A phenylalanine in a glycine-rich loop stands out at this site on a mono/diheme cytochrome c family protein from Pseudoxanthomonas. The rest of the site offers tyrosines, prolines and a few charged side chains.

Target sequence: MGASGQAADAVPFTAQQSAQGARVYAQHCAACHGQQLEGFSGPVLAGPAFYGREMGVPLHATFQYMAREMPVGRPGSLRREDYAALMALILEKNGYPAGDVALDYDTALHADAPLYFHRP

Starting minibinder, 85 residues: QLKDYFNPPKSKIEVLEKLVKVLKKNGLKDAKLIYGPLPLSVTVNGKHLNLSDEEIKELKEKFKKGDKKYIMKKVEKAKEIAERQ

The two are predicted to dock like this:
């Protein structure tokens, strides 16, 4: 019986999804958000300056915003699986564990799990 | 919609507003507080300062103490960020 966090914090995604997210990110996002998600002209997406645990922001809120508004020059233009892959990358870089179940677009649209940086 | 989920503590807002005022007094007139669907942040020349919660807590204490050296170090860092690219 694994205890990789509370059920409310569990978000399914795979390492393969995160790797796909990294490719999409490098192509469409890194110029504004930094090569390591550290922020620049766009806000930080991972790390100590990202959301803290007490903010309580649900994952679906960030995902819905990203899927609707990003990339800035071409909002909503990526494939649904690419947005899910980008979210998987953000989760991995914020310390969420990967697993065997892929994150799909519709799951991400409704996920109540809090999105925040897990300190090492 | 998304903004309904972003309700940062008023004490963090007040600290960052004080920082914005200091930045403007020191020549960064376009400094502004950004909040809404994205993490609470301050921008200068369109670039994010990316302050962690721990840094914001420290800044609050330094404002309370009137630690001008610390505050001016933050101003100099912000000037460096504003001039990137």
């Amino acid at each position: 019986m694994g205890a990789s966090g509370q059920a409310a914090d569990a978000v399914p995604f795979t390492a393969q999804q995160s790797a796909q997210g990294a490719r999409v990110y490098a192509q469409h996002c890194a110029a504004c958000h930094g090569q390591q998600l550290e922020g620049f002209s766009g806000p930080v997406l991972a790390g100590p300056a990202f959301y803290g645990r007490e903010m309580g922001v649900p994952l679906h809120a960030t995902f819905q915003y990203m899927a609707r508004e990003m990339p800035v020059g071409r909002p909503g233009s990526l494939r649904r699986e690419d947005y899910a892959a980008l979210m998987a990358l953000i989760l991995e870089k914020n310390g969420y564990p990967a697993g065997d179940v892929a994150l799909d677009y519709d799951t991400a649209l409704h996920a109540d799990a809090p999105l925040y940086f897990h300190r090492p | 919609q998304l903004k309904d989920y972003f309700n940062p503590p008023k004490s963090k807002i007040e600290v960052l507003e004080k920082l914005v005022k200091v930045l403007k007094k020191n020549g960064l007139k376009d400094a502004k507080l950004i909040y809404g669907p994205l993490p609470l942040s301050v921008t200068v020349n369109g670039k994010h300062l990316n302050l962690s919660d721990e840094e914001i807590k420290e800044l609050k204490e330094k404002f309370k103490k009137g630690d001008k050296k610390y505050i001016m170090k933050k101003v100099e860092k912000a000037k460096e960020i504003a001039e990137r690219q």

All structures and binding effects described here were computed with a predictive model, not measured.

In the starting design, binder Lys47, His48 and Arg84 gathered around that phenylalanine, target Phe40. The binder's Pro37 to Pro39 loop lay against target Pro43, Val44, Phe50, Tyr51 and Tyr65, while its N-terminal segment covered a patch around target Ala61. Each mutant was made from the working design, the best binder up to that point.

## Mutant 1

Lys12Ala left predicted affinity about the same. Alanine gave up the lysine's salt bridge to target Glu54, suggesting that this ion pair contributed little, as is common when water competes for the charges. Lys12 was retained.

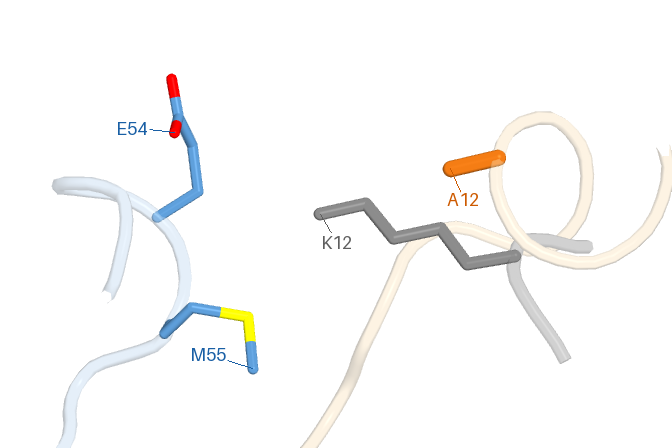
Lys12Ala is shown with the old side chain in gray, the new one in orange, and target Glu54 and Met55 in blue. Dashes in these pictures mark polar contacts in a single prediction; the text goes by what most predictions agree on, which may be fewer bonds.

## Mutant 2

Gln1Glu + Leu38Phe + Ser52Asn was predicted to bind more tightly and became the working design. Phe38 kept the leucine's contact with target Pro43 and also reached Tyr65. Asn52 added target Ala49 to the serine's contact with Pro48, while position 1 made no lasting contact either way. Binder Phe6 lost its packing against target Tyr51. This comparison alone could not apportion the gain.

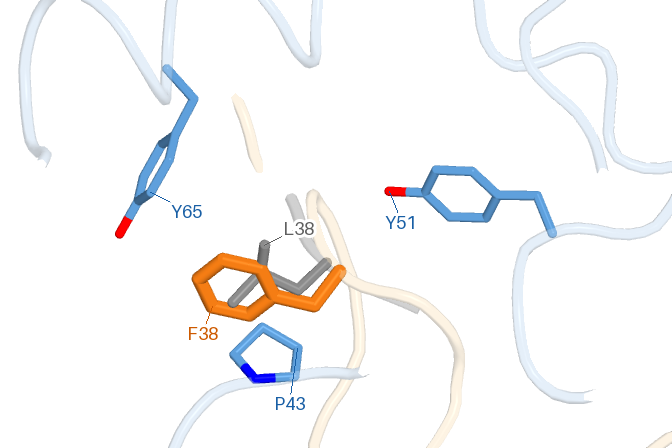
Leu38Phe is shown with target Pro43, Tyr51 and Tyr65.

## Mutant 3

With the reversion Phe38Leu, predicted affinity was far lower. The ring that had met target Pro43 and Tyr65 was gone, and the binder could no longer be placed reliably. This isolated Phe38 as important in this background, probably because its broad face suited the target's proline and tyrosine rings.

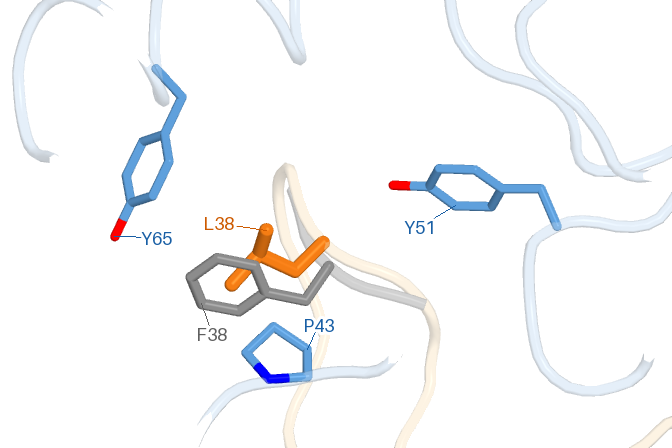
Phe38Leu appears beside target Pro43, Tyr51 and Tyr65.

## Mutant 4

Pro8Tyr + Phe38Leu + Asn50Gly was predicted to bind much more weakly, and its placement was uncertain. Pro8 had rested against target Met55, and Asn50 had hydrogen-bonded to the backbone of target Glu38. Since Phe38Leu was damaging alone, little could be inferred about the other two mutations.

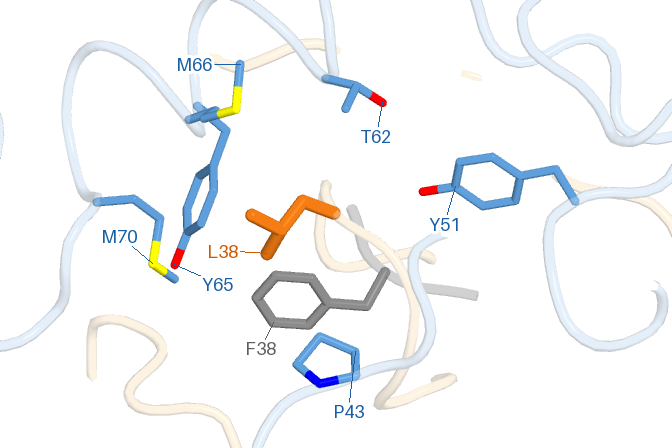
Phe38Leu is drawn among target residues including Pro43, Tyr51 and Tyr65.

## Mutant 5

Predicted affinity was far lower for Leu2Met + Pro39Lys + Arg84Lys, and no dependable complex emerged. Leu2 had contacted target Tyr65, and Arg84 target Phe40, but both replacements were conservative. The likelier cause was Pro39Lys, which put a flexible, charged chain where a compact ring had nestled against target Val44, Phe50 and Tyr51.

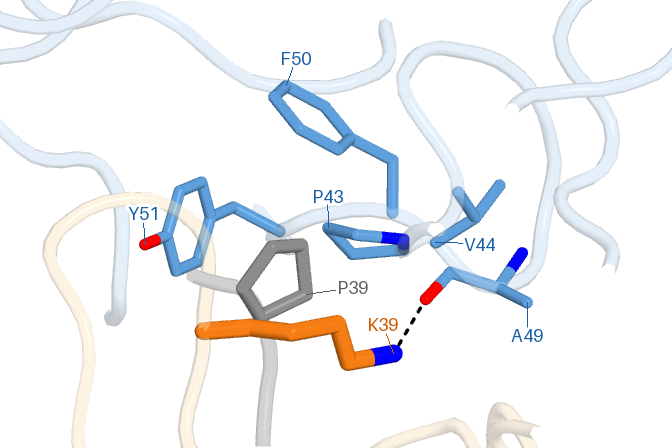
Pro39Lys is shown with target Val44, Phe50 and Tyr51.

## Mutant 6

His48Ser alone gave much lower predicted affinity. His48 had formed a backbone-to-backbone hydrogen bond with target Phe40 and lain against Gly42 and Pro43; with serine, the binding mode was unresolved. Serine has the same backbone groups, so the histidine ring probably supplied packing that supported this pairing.

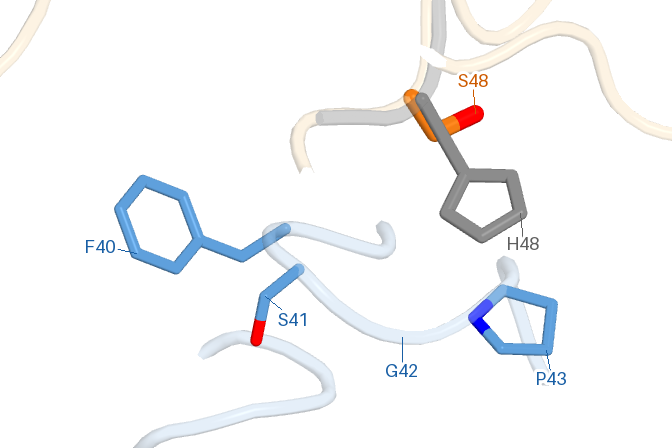
His48Ser appears beside target Phe40, Ser41, Gly42 and Pro43.

## Mutant 7

Pro8Gly + Asn52Gln + Gln85Asn was predicted to bind far more weakly. Gly8 only grazed target Met55, Gln52 kept target Pro48 but lost Ala49, and position 85 remained marginal. Target Tyr51 regained packing with binder Phe6 but lost its hydrogen bond to the backbone of binder Pro37. Glycine may have loosened the N-terminal loop, although its effect was not isolated.

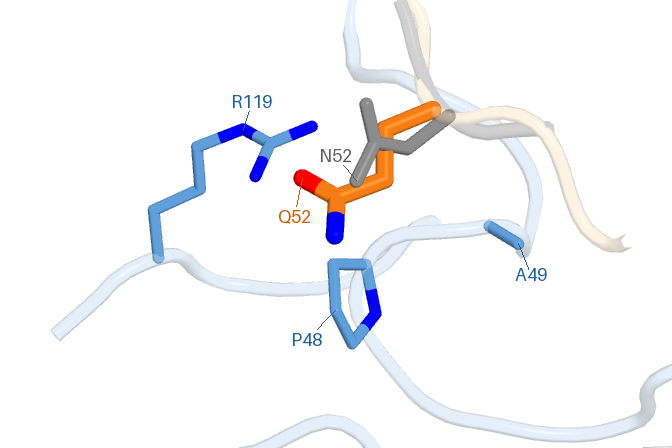
Asn52Gln is drawn with target Pro48, Ala49 and Arg119.

## Mutant 8

For Leu2Glu + His48Val + Gln85Phe, predicted affinity was much lower, with no trustworthy arrangement of the chains. Glutamate brought charge to a position that had leaned on target Tyr65, and valine removed the ring beside target Gly42 and Pro43. Either seemed a likelier cause than replacing Gln85, which had only brushed target Phe40.

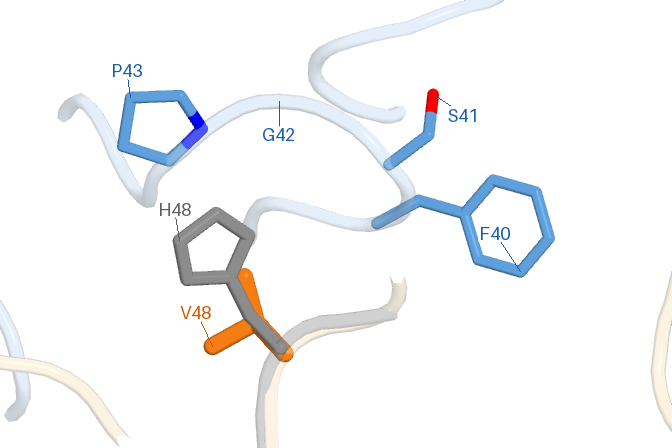
His48Val, laid onto the earlier design's pose, is shown with target Phe40 through Pro43.

## Mutant 9

Lys12Tyr + Pro39Asn + Leu51Trp was predicted to bind much more weakly and could not be positioned with confidence. The Lys12 salt bridge had seemed dispensable, and Leu51 had hardly met target Ala49. Suspicion again fell on a polar replacement for Pro39, facing target Val44, Phe50 and Tyr51, though the bulky new aromatics could also have interfered.

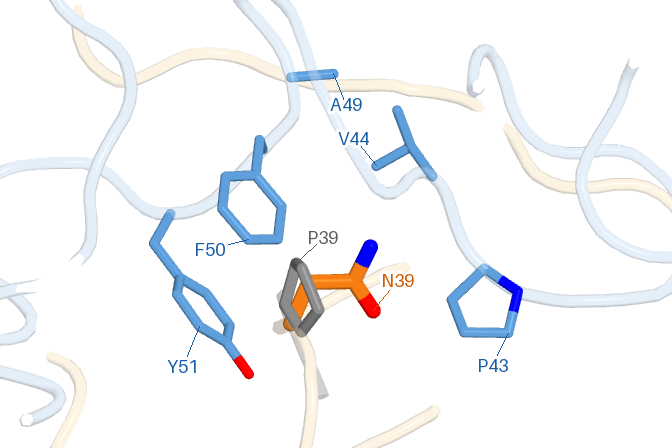
Pro39Asn appears with target Val44, Phe50 and Tyr51.

## Mutant 10

Leu2Val + His48Ser + Asn50Gly lowered predicted affinity sharply and left the interface undefined. His48Ser could account for this by itself. Any further cost of shortening Leu2 beside target Tyr65, or removing the side chain bonded to target Glu38, remained hidden.

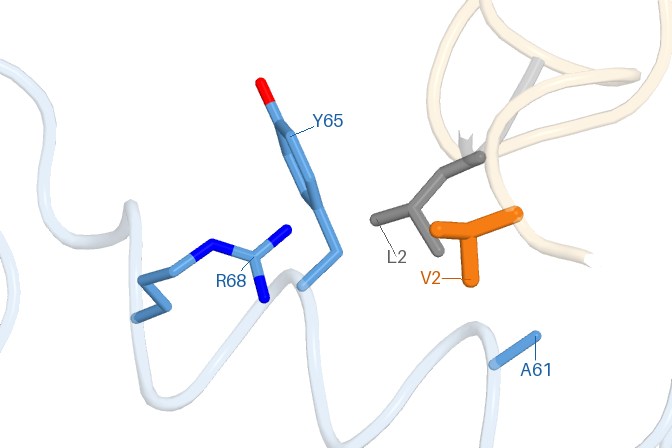
Leu2Val is shown with target Ala61, Tyr65 and Arg68.

## Mutant 11

With Phe6Val + Pro8Gln + Leu51Tyr, the binder was predicted to bind far more weakly. Val6 lost the phenylalanine's light contact with target Tyr51, Gln8 merely skimmed target Tyr51 and Met55, and binder position 51 stayed peripheral. Elsewhere, binder Leu2, Tyr5 and Lys12 lost target Tyr65, Pro58 and Glu54, respectively. The N-terminal segment had apparently shifted, and new contacts from binder Pro9, Pro37 and Phe38 did not compensate.

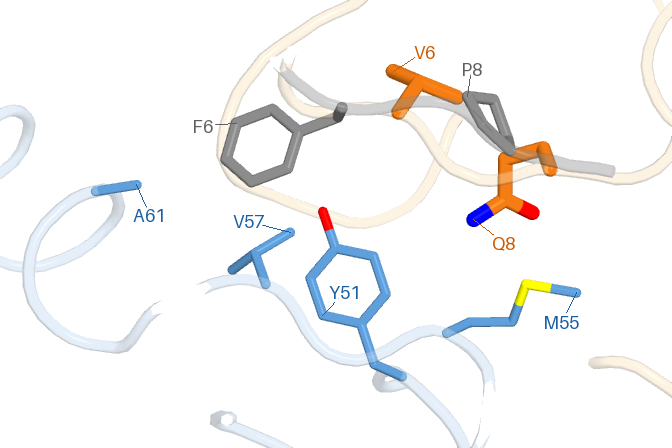
Pro8Gln and Phe6Val are drawn with target Tyr51, Met55, Val57 and Ala61.

## Mutant 12

With the reversion Asn52Ser, predicted affinity was far higher, and this mutant became the working design. Serine kept target Pro48 and gave up Ala49. Target Tyr51 now hydrogen-bonded to the binder backbone at Phe38 instead of Pro37, and regained packing with binder Phe6. Meanwhile, binder Pro8 eased away from target Met55, and binder Phe38 left target Tyr65, so that particular ring contact was evidently unnecessary. The smaller serine may have let the binder's loops settle more favorably.

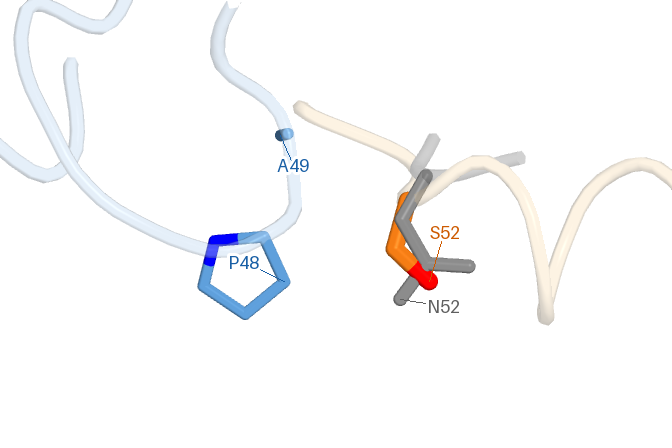
Asn52Ser appears beside target Pro48 and Ala49.

## Mutant 13

Pro8Lys was predicted to bind much more weakly. The proline's faint contact with target Met55 disappeared, as did the salt bridge from binder Lys12 to target Glu54. These losses hardly explained so large an effect, which suggested a role for proline in shaping the loop.

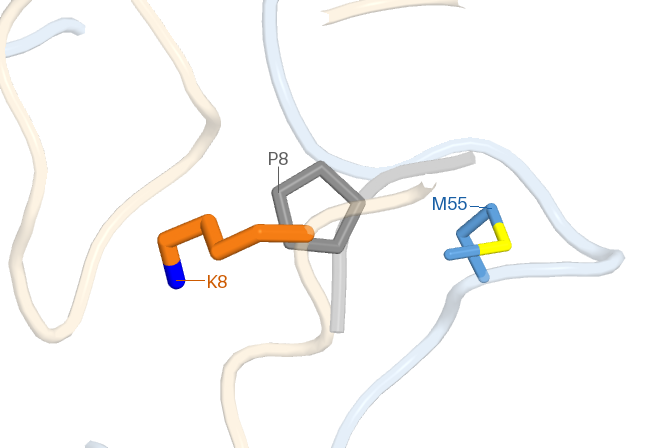
Pro8Lys is shown with target Met55.

## Mutant 14

Predicted affinity was far lower after Phe38Met + Lys47Asp + Glu54Tyr, and no reliable interface remained. The mutations removed the ring against target Pro43, put a short acid in place of the lysine along target Phe40, and eliminated the charge paired with target Arg119. Any of these could have contributed.

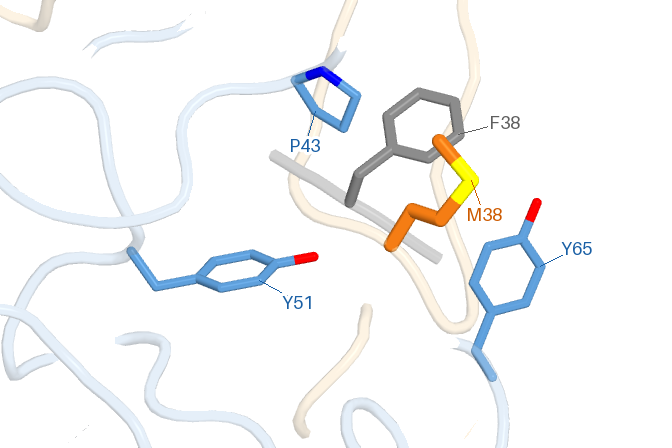
Phe38Met is drawn with target Pro43, Tyr51 and Tyr65.

## Mutant 15

Pro8Ser gave much lower predicted affinity, although serine brushed target Met55 as proline had. Binder Pro9 moved against that methionine, binder Pro39 lost target Val44, and binder Lys12 and Asp53 both drew away from target Glu54. Since a small neutral residue and a long charged one both fared poorly, proline's backbone restraint was probably what mattered.

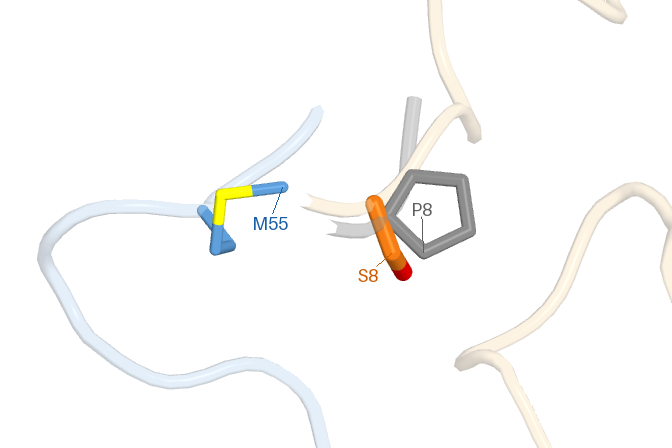
Pro8Ser appears beside target Met55.

## Mutant 16

Leu2Ala + Phe38Leu + His48Asn was predicted to bind far more weakly, without a credible docking geometry. Alanine trimmed the side chain that had covered target Ala61 and Tyr65, and both binder rings adjoining target Pro43 were removed. The result agreed with the single mutations at positions 38 and 48.

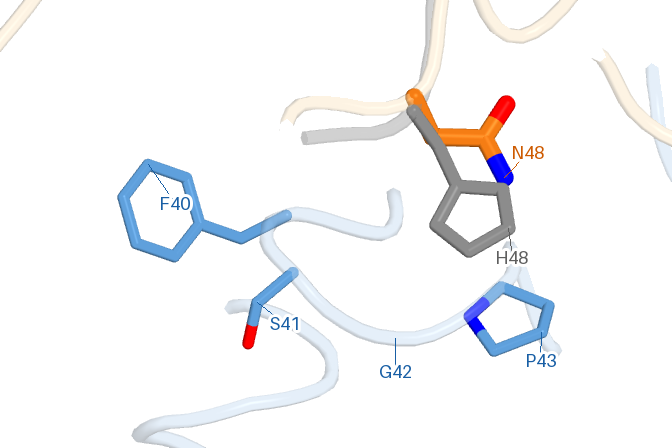
His48Asn is shown with target Phe40, Ser41, Gly42 and Pro43.

## Mutant 17

For Leu51Val + Glu54Ala + Arg84Phe, predicted affinity was much lower. Val51 still only grazed target Ala49 and Phe84 preserved contact with target Phe40, but Ala54 lost the salt bridge to target Arg119, a plausible though unisolated cause. The hydrogen bond to target Tyr51 also returned from binder Phe38 to Pro37, and Phe38 again met target Tyr65, as in the previous working design.

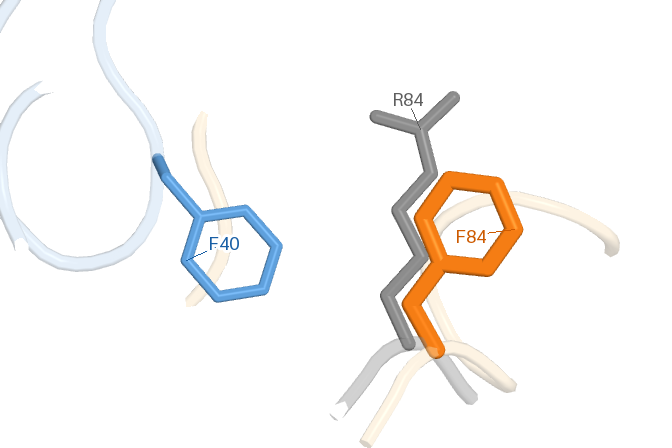
Arg84Phe is drawn beside target Phe40.

## What the predictions favored

The best design was mutant 12, which differed from the start by Gln1Glu + Leu38Phe and was predicted to bind far more tightly. Glu1 made no steady contact and was never tested alone.

Final sequence: ELKDYFNPPKSKIEVLEKLVKVLKKNGLKDAKLIYGPFPLSVTVNGKHLNLSDEEIKELKEKFKKGDKKYIMKKVEKAKEIAERQ

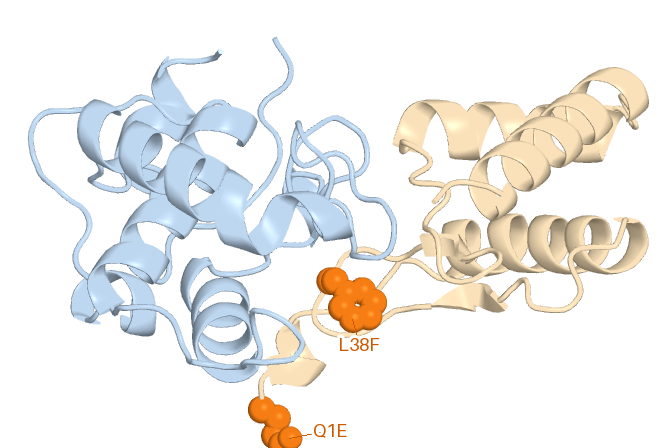
The final complex is shown with the target in pale blue, the binder in pale orange, and the side chains changed by Gln1Glu + Leu38Phe as orange spheres.

The predictions favored rings against the target's Phe40 to Pro43 loop: phenylalanine at binder position 38 and histidine at 48, each combining packing with a backbone hydrogen bond to the target. Single mutations also supported a rigid proline at 8 and a small serine at 52. Less direct evidence, from combined mutations, favored a nonpolar proline at 39, hydrophobic side chains at 2 and 6, and an acid at 54 facing target Arg119. The Lys12 salt bridge appeared optional. The changes to avoid were removing the rings at 38 or 48, freeing the backbone at 8, enlarging residue 52 and, probably, introducing polarity at 39.